Interviewer: The target is a MazG family protein, with this sequence: MGTMDKIIKLSMENEKSLEQIALKMSEEVGEVSQALLSHLKASGSEYKKLGAEDVIEECVDVMIVAYSLIFKLGGNNSDIHRLTREKVDKWEEKVRG

The starting minibinder is: SNLSKKEKEIFAQLEALAGKEKGYLSQARFLVDLLEDNEGDKKKEAEIRKELAKVFAALAKTAKEAAKLFAELAKEGGDSSAANFDDLFDFN

This is the structural model for those sequences.
């Protein structure tokens, strides 16, 4: 079983409301900002790499919670791939002109 | 200008925003708990959701302000690629 399939199963077994999932996502985004602030305060010194792993970890937490919300709303992997491709294509078009 | 002075000011502003964010998160947590406590009361649920939407909007605004300050911090660190943020993340 792939990791995305595990996220789907865990999300559908989760009895959290959409509001609880949205709150969790907001909390994890706050953790990203706090981890980044700590990392940047240290990065001008000899410990520049210190804390980067914490930032990456919090970003992964945000991604997992966002997937859970998508799946709770009835989205699937095909929706994610299609929408990601569409959004990235539009982003590339605006960067390149 | 001097990186330590300007960086110190930017960090202070980010810390102030982090404090504001924690306050909004506490408000949102209280409202989510209140929503659970009033399950089945459709009128109360609607009122609580309206207030919760305002708190989520405030969190989004705080996140946008923080993003601008992180961009300013990157510029003070010698990365002046201004095109790397809002213009590069336009998905529409």
């Amino acid at each position: 079983m792939g990791t995305m399939d595990k996220i789907i199963k865990l999300s559908m077994e989760n009895e959290k409301s959409l509001e609880q999932i949205a709150l969790k996502m907001s909390e994890e985004v706050g953790e990203v900002s706090q981890a980044l602030l700590s990392h940047l305060k240290a990065s001008g010194s000899e410990y520049k790499k210190l804390g980067a792993e914490d930032v990456i970890e919090e970003c992964v937490d945000v991604m997992i919670v966002a997937y859970s919300l998508i799946f709770k709303l009835g989205g699937n992997n095909s929706d994610i791939h299609r929408l990601t491709r569409e959004k990235v294509d539009k982003w590339e078009e605006k960067v390149r002109g | 200008s001097n990186l330590s002075k300007k960086e110190k000011e930017i960090f202070a502003q980010l810390e102030a925003l982090a404090g504001k964010e924690k306050g909004y998160l506490s408000q949102a947590r209280f409202l989510v708990d209140l929503l659970e406590d009033n399950e089945g009361d459709k009128k109360k649920e609607a009122e609580i959701r309206k207030e919760l939407a305002k708190v989520f909007a405030a969190l989004a605004k705080t996140a946008k302000e923080a993003a601008k300050l992180f961009a300013e911090l990157a510029k003070e660190g010698g990365d002046s690629s201004a095109a790397n943020f809002d213009d590069l993340f336009d998905f529409n």

Designer: All structures and outcomes here are computed, not measured, and real binding may differ.

Interviewer: What happens in the first round, with L25A, L59A and F89Q?

Designer: Predicted binding is weaker, and the binder has no reliable placement. At the start, its Leu25 in helix 1 rests against the target's Ser26 and Glu27, Leu59 in helix 2 grazes Ser26, and Phe89 in the tail loop lies on the target's Trp91. All three changes remove hydrophobic surface, a plausible cause, so the starting design stays.

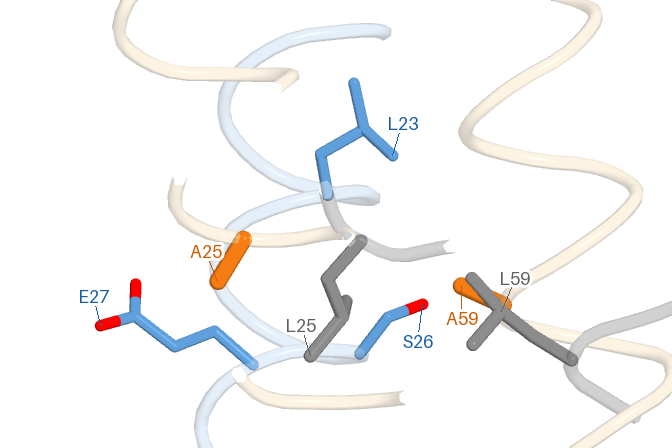
L25A and L59A near the target's Leu23, Ser26 and Glu27, with old side chains gray, new ones orange and target residues blue. Each close-up shows one of several predicted models, with close polar atoms joined by dashes; the text counts only contacts that most of the models share.

Interviewer: How about E21L with F70E?

Designer: The pair ranks worse, with an uncertain binding position. Glu21 in helix 1 only brushes the target, but Phe70 in helix 2 covers the target's Leu36 and Leu40. A charge beside those leucines is probably costly, though the two changes aren't separated.

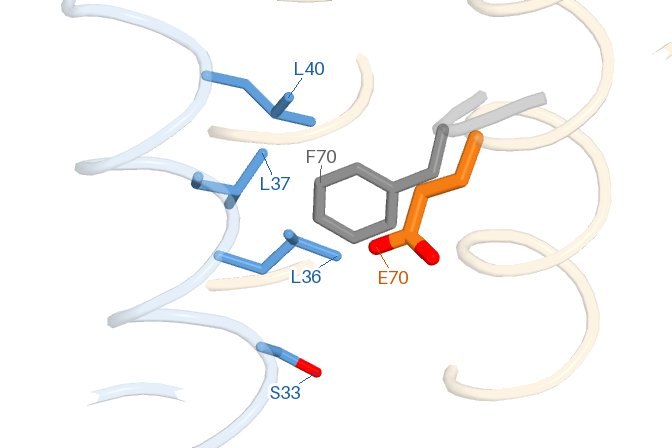
F70E beside the target's Ser33, Leu36, Leu37 and Leu40.

Interviewer: And A28L, R29E and F91H?

Designer: They are predicted to weaken binding, and no dependable complex emerges. In helix 1, Ala28 skims the target's Leu23, while Arg29 leans on it and forms a salt bridge with Glu27, which a glutamate could repel. In the tail, histidine is a more polar replacement for Phe91, which lies against the target's Lys87 and Trp91.

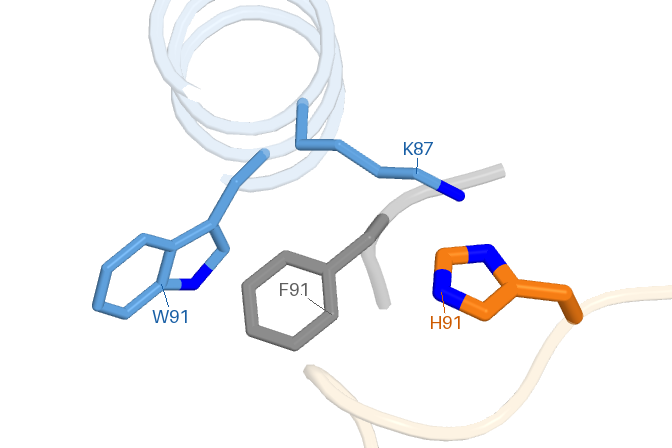
F91H, overlaid on the earlier design's pose, with the target's Lys87 and Trp91.

Interviewer: What do V32F, D90E and N92D do?

Designer: They are expected to reduce affinity. The new arrangement is unclear, so I can only reason from the old one. Val32 in helix 1 fits against the target's Gln20 and Leu23, where a ring may be too bulky. In the tail, Asp90 pairs with the target's Lys94, and Asn92 makes only glancing contact.

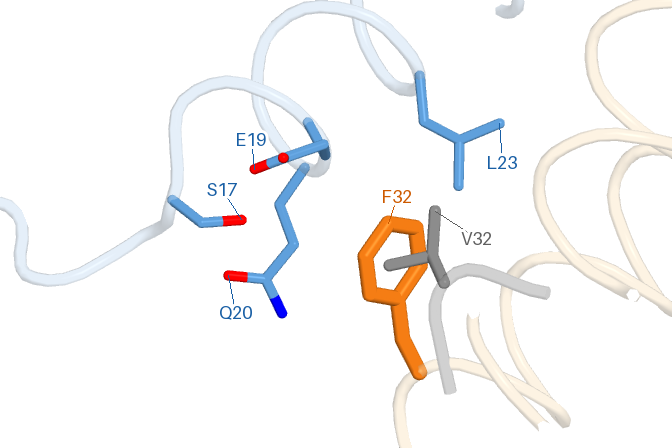
V32F among the target's Ser17, Glu19, Gln20 and Leu23.

Interviewer: What about R29I, L35F and N92G?

Designer: This also ranks worse than the start, without a trustworthy placement. Isoleucine can't offer Arg29's charge to the target's Glu27, phenylalanine enlarges helix 1's Leu35 where it meets the target's Glu19, and glycine may loosen the tail's end. Any of these could contribute.

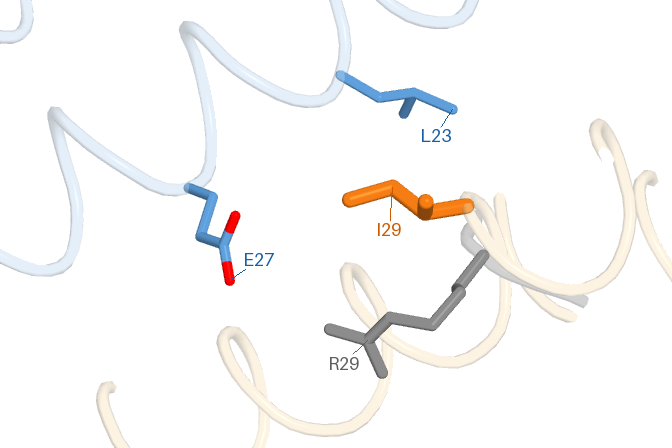
R29I next to the target's Leu23 and Glu27.

Interviewer: Next come F56W, D87K and L88Q.

Designer: Predicted binding is stronger, and this becomes the best design so far. In helix 2, Phe56 touches the target's Ala22 and Leu23, whereas the larger tryptophan spans Glu19 and Ala22. In the tail, the new lysine lies along the target's Lys94, where aspartate had no lasting contact, and Gln88 hydrogen bonds to the target's Trp91, as Leu88 did through its backbone.

The binder's Asn84 also gains a hold on the target's Val95, and Asp90 a backbone hydrogen bond with Trp91, while Leu73 slips off the target's Leu40. A better-seated tail may explain the gain, but no single change can take the credit.

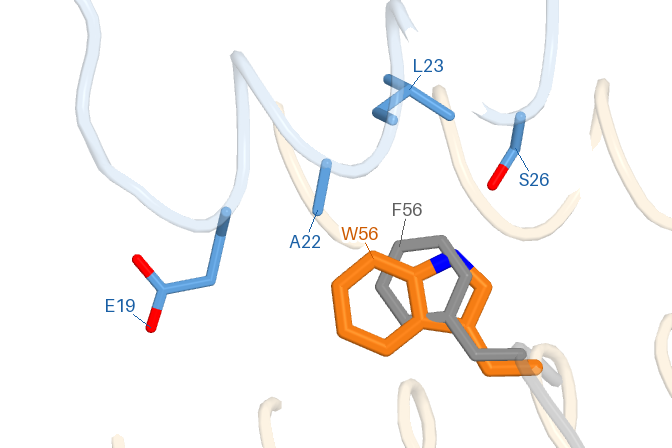
F56W with the target's Glu19, Ala22, Leu23 and Ser26.

Interviewer: On that new background, how do A28V, V32A and F91R fare?

Designer: They rank far worse, and the binder's position becomes doubtful. Position 28 grows and position 32 shrinks, both beside the target's Leu23, which may spoil the fit. Arginine also puts a positive charge where Phe91 meets the target's Lys87.

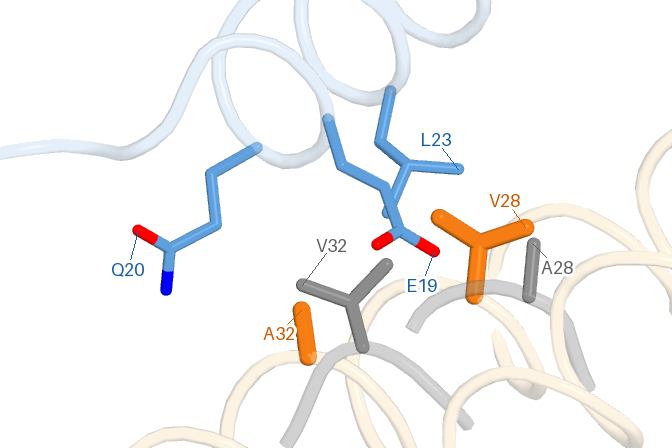
V32A and A28V near the target's Glu19, Gln20 and Leu23.

Interviewer: And L35H, F89M and F91E?

Designer: Affinity is expected to fall sharply, with no convincing complex. Both tail phenylalanines lie on the target's Trp91, and neither replacement has a ring to set against it. Leu35, by the target's Glu19, turns more polar too, so the tail is only a suspect.

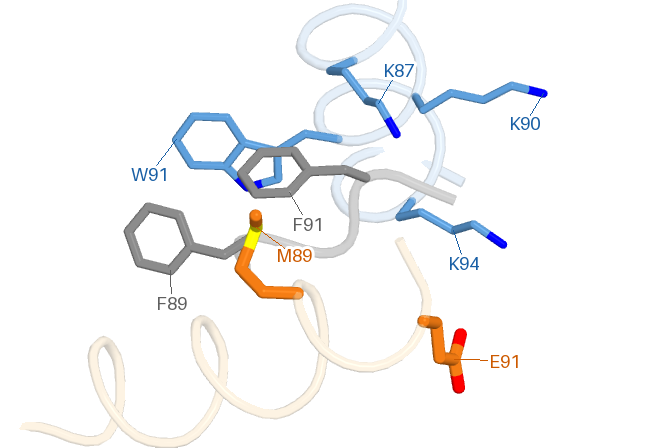
F91E and F89M, overlaid on the earlier design's pose, with the target's Lys87, Lys90, Trp91 and Lys94.

Interviewer: What comes of R49K, W56L and F89Y?

Designer: Predicted binding is much weaker, and the placement is unreliable. In helix 2, Arg49 forms a salt bridge with the target's Glu19, and Trp56 covers Glu19 and Ala22. Lysine keeps the charge with less reach, leucine offers less surface, and Tyr89 adds a hydroxyl near the target's Trp91. Even related side chains may not be interchangeable here.

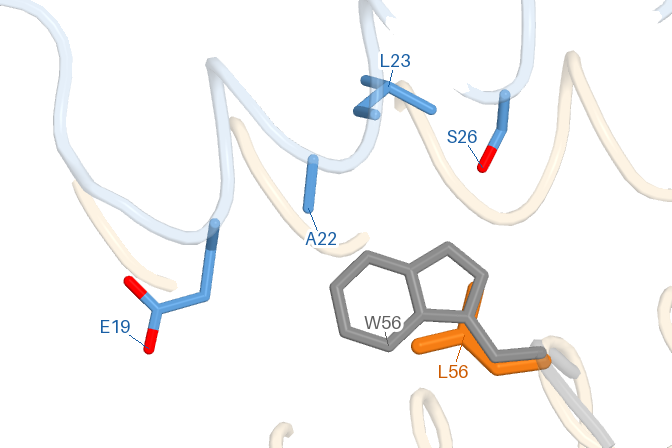
W56L, overlaid on the earlier design's pose, with the target's Glu19, Ala22, Leu23 and Ser26.

Interviewer: How about R29L, L73D and D90E?

Designer: These are predicted to weaken binding greatly, leaving no clear docking position. Leucine removes Arg29's charge beside the target's Glu27, and Asp73 brings a charge to helix 2 near the target's Leu40. Glutamate also lengthens the side chain that rests on the target's Lys94. I can't tell their effects apart.

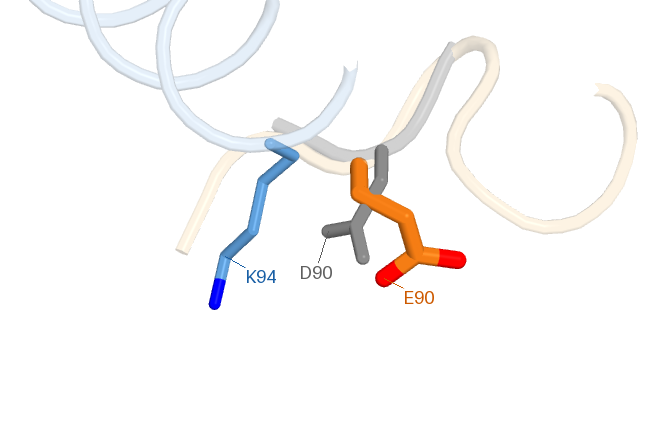
D90E beside the target's Lys94.

Interviewer: What do A18I and D79F do?

Designer: The ranking is about the same, so neither is kept. In helix 1, Ala18 hardly reaches the target's Leu37, and isoleucine settles against it, but the binder's Phe70 loses touch with that same leucine, perhaps an even trade. Loop position 79 has no stable contact either way.

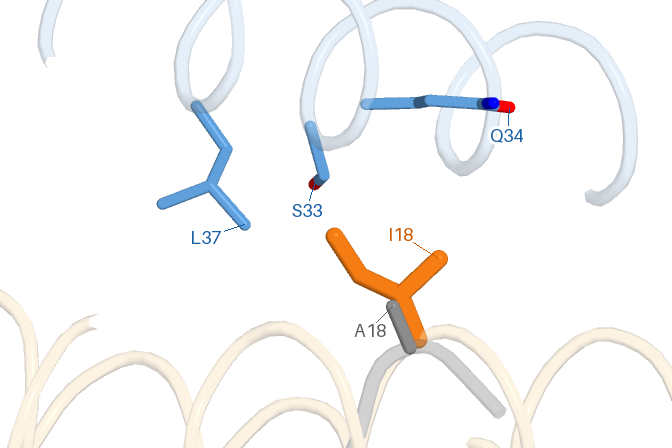
A18I near the target's Ser33, Gln34 and Leu37.

Interviewer: And A18I together with L14I and A66E?

Designer: That combination is expected to enhance affinity, and it becomes the best design so far. Ile14 in helix 1 keeps the leucine's contact with the target's Leu37, and Ile18 meets both Leu37 and Ser33. In helix 2, Glu66 hydrogen bonds to Ser33, which alanine's side chain cannot do. The binder's Glu15 also comes to rest on Leu37, and its Lys22 bonds to the target's Gln34. Since A18I brings no gain alongside D79F, its partners here probably matter.

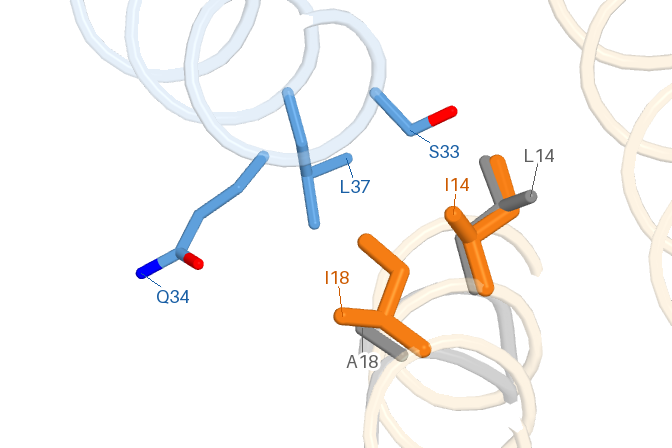
A18I and L14I with the target's Ser33, Gln34 and Leu37.

Interviewer: What about F11H, E15L and F91Y?

Designer: They rank far worse, with no credible placement. Phe11 in helix 1 covers the target's Leu37, Leu40 and Lys41, a largely greasy surface that may suit histidine less. Leucine can't make Glu15's salt bridge with Lys41, and Tyr91 adds a hydroxyl near the target's Trp91.

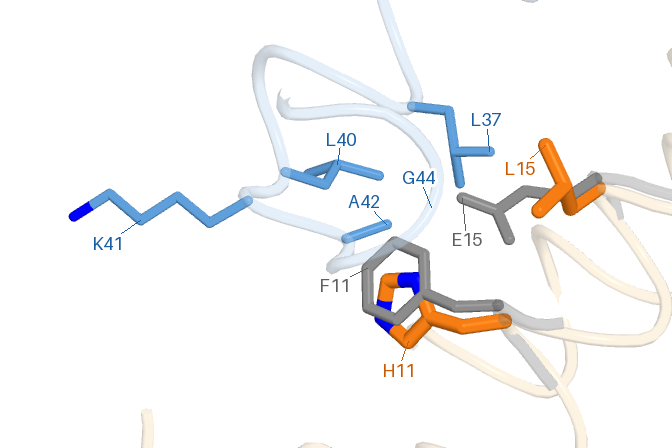
F11H and E15L by the target's Leu37, Leu40, Lys41, Ala42 and Gly44.

Interviewer: And F11I, I18Q and R29K?

Designer: Predicted binding is essentially unchanged, and they aren't carried forward. Ile11 holds the target's Leu37 and Lys41 but misses Leu40. Gln18 gives up Leu37 for contact with Gln34 and a hydrogen bond to Ser33's backbone. Lys29 stays on Leu23 without the salt bridge to Glu27, and the binder's Lys22 and Glu66 lose their hydrogen bonds. The contacts don't fully explain the tie, but those polar links seem individually dispensable.

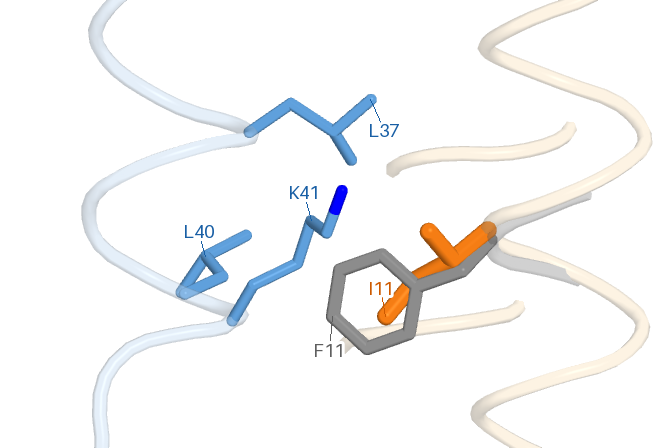
F11I against the target's Leu37, Leu40 and Lys41.

Interviewer: How do F70V and D90N turn out?

Designer: They are predicted to weaken binding. Valine loses Phe70's hold on the target's Leu36 and Leu40, while Asn90 preserves the aspartate's contacts with the target's Trp91 and Lys94. That points toward the missing ring, although the lost charge may count too. The binder's Ile14 also leaves Leu37, and Asn84 loses its hydrogen bond to the target's Val95.

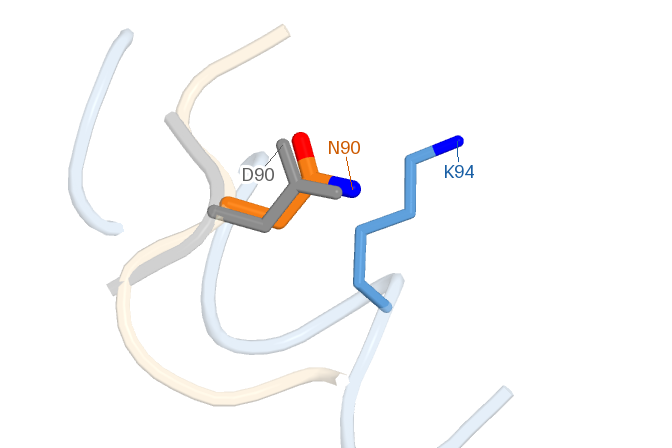
D90N beside the target's Lys94.

Interviewer: What happens with L3F and E21Y?

Designer: Predicted binding is much stronger, making this the best design so far. Neither old residue has a persistent contact. Now Phe3, in the opening loop, lies against the target's Lys41, and Tyr21 covers the target's Ser26 and Gly30 while hydrogen bonding to Ser26's backbone. Glycine has no side chain, which plausibly leaves room for a flat ring. The binder's Ile18 picks up Gln34 as well. The two changes share the credit.

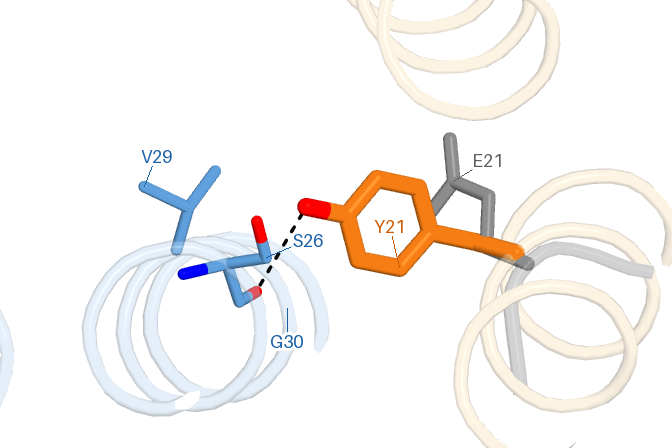
E21Y with the target's Ser26, Val29 and Gly30.

Interviewer: And Y21L, L59K and F89Q?

Designer: They rank far worse. Leu21 keeps none of the tyrosine's contacts, and Gln89 only grazes the target's Trp91, where phenylalanine sat firmly. Position 59 remains marginal at the target's Ser26. The binder's Trp56 still meets Ser26, but loses its contact with Glu19 and a hydrogen bond to Ser26 present in the best design so far. Removing the two rings is a likely cause.

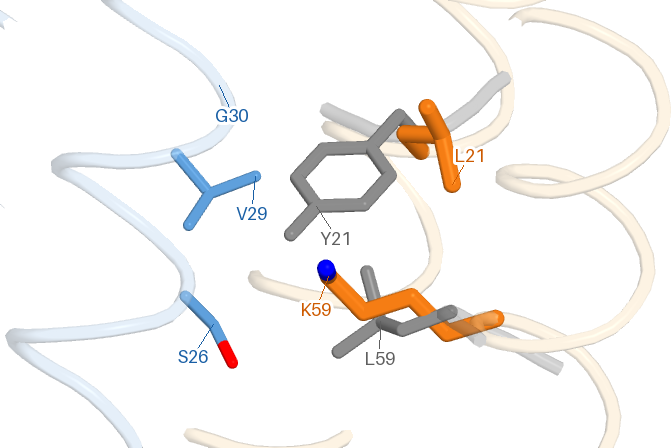
Y21L and L59K near the target's Ser26, Val29 and Gly30.

Interviewer: What do L25Q, W56N and D90K do?

Designer: They are expected to reduce affinity substantially. Gln25 stays on the target's Glu27 and bonds to Ser26's backbone, but Asn56 loses everything tryptophan had with Glu19, Ala22, Leu23 and Ser26. Lys90 trades its backbone bond with the target's Trp91 for one with Lys94, and the tail rearranges, with Asn84 leaving the target's Val95. The few new contacts apparently can't compensate.

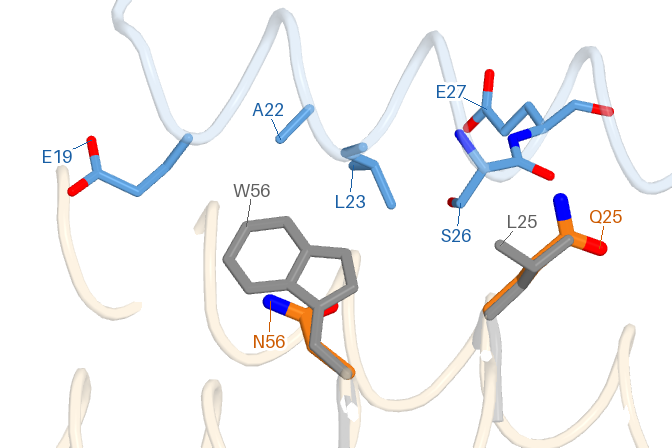
L25Q and W56N with the target's Glu19, Ala22, Leu23, Ser26 and Glu27.

Interviewer: How about N2F with R49E?

Designer: Predicted binding is weaker. Phe2, in the opening loop, just brushes the target's Gly44, where asparagine made no regular contact. Glu49 replaces the salt bridge to the target's Glu19 with two negative charges close together, the likelier cause. The binder's Asn84 again lets go of Val95.

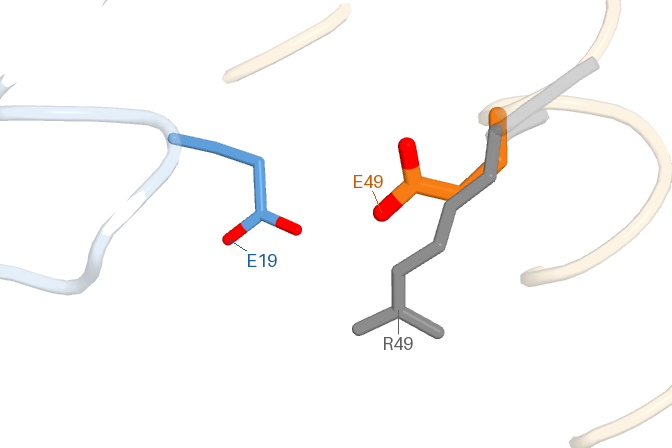
R49E next to the target's Glu19.

Interviewer: Which design comes out best overall?

Designer: The one carrying F56W, D87K, L88Q, L14I, A18I, A66E, L3F and E21Y. It ranks far better than the start, and its interface is predicted with confidence.

Its sequence is: SNFSKKEKEIFAQIEALIGKYKGYLSQARFLVDLLEDNEGDKKKEAEIRKELAKVWAALAKTAKEEAKLFAELAKEGGDSSAANFDKQFDFN

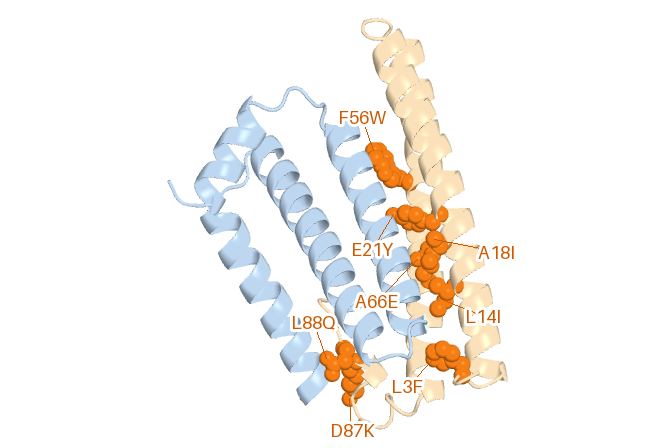
The whole final complex, with the target pale blue, the binder pale orange and side chains that differ from the start as orange spheres.

Interviewer: So what does this target want from a binder?

Designer: The predictions favor broad hydrophobic coverage, though changes come in groups, so each position's role is inferred. Around the target's Leu36, Leu37, Leu40 and Lys41, they favor rings at binder positions 3 and 70 and nonpolar side chains at 11 and 14, with isoleucine or glutamine tolerated at 18. Along the target's Glu19 to Gly30, they favor Tyr21 and Trp56, flanked by the aliphatic Leu25, Val32 and Leu35. In the tail, they favor Phe89 and Phe91 against the target's Trp91, with polar neighbors and backbone hydrogen bonds reaching Trp91, Lys94 and Val95.

They also favor complementary charges, with Arg49 facing the target's Glu19, arginine or lysine at 29 near Glu27, and Glu15 facing Lys41. Avoid acids opposite those target glutamates, charges against its leucine patch, and small or polar replacements for the rings at binder positions 21, 56, 70, 89 and 91.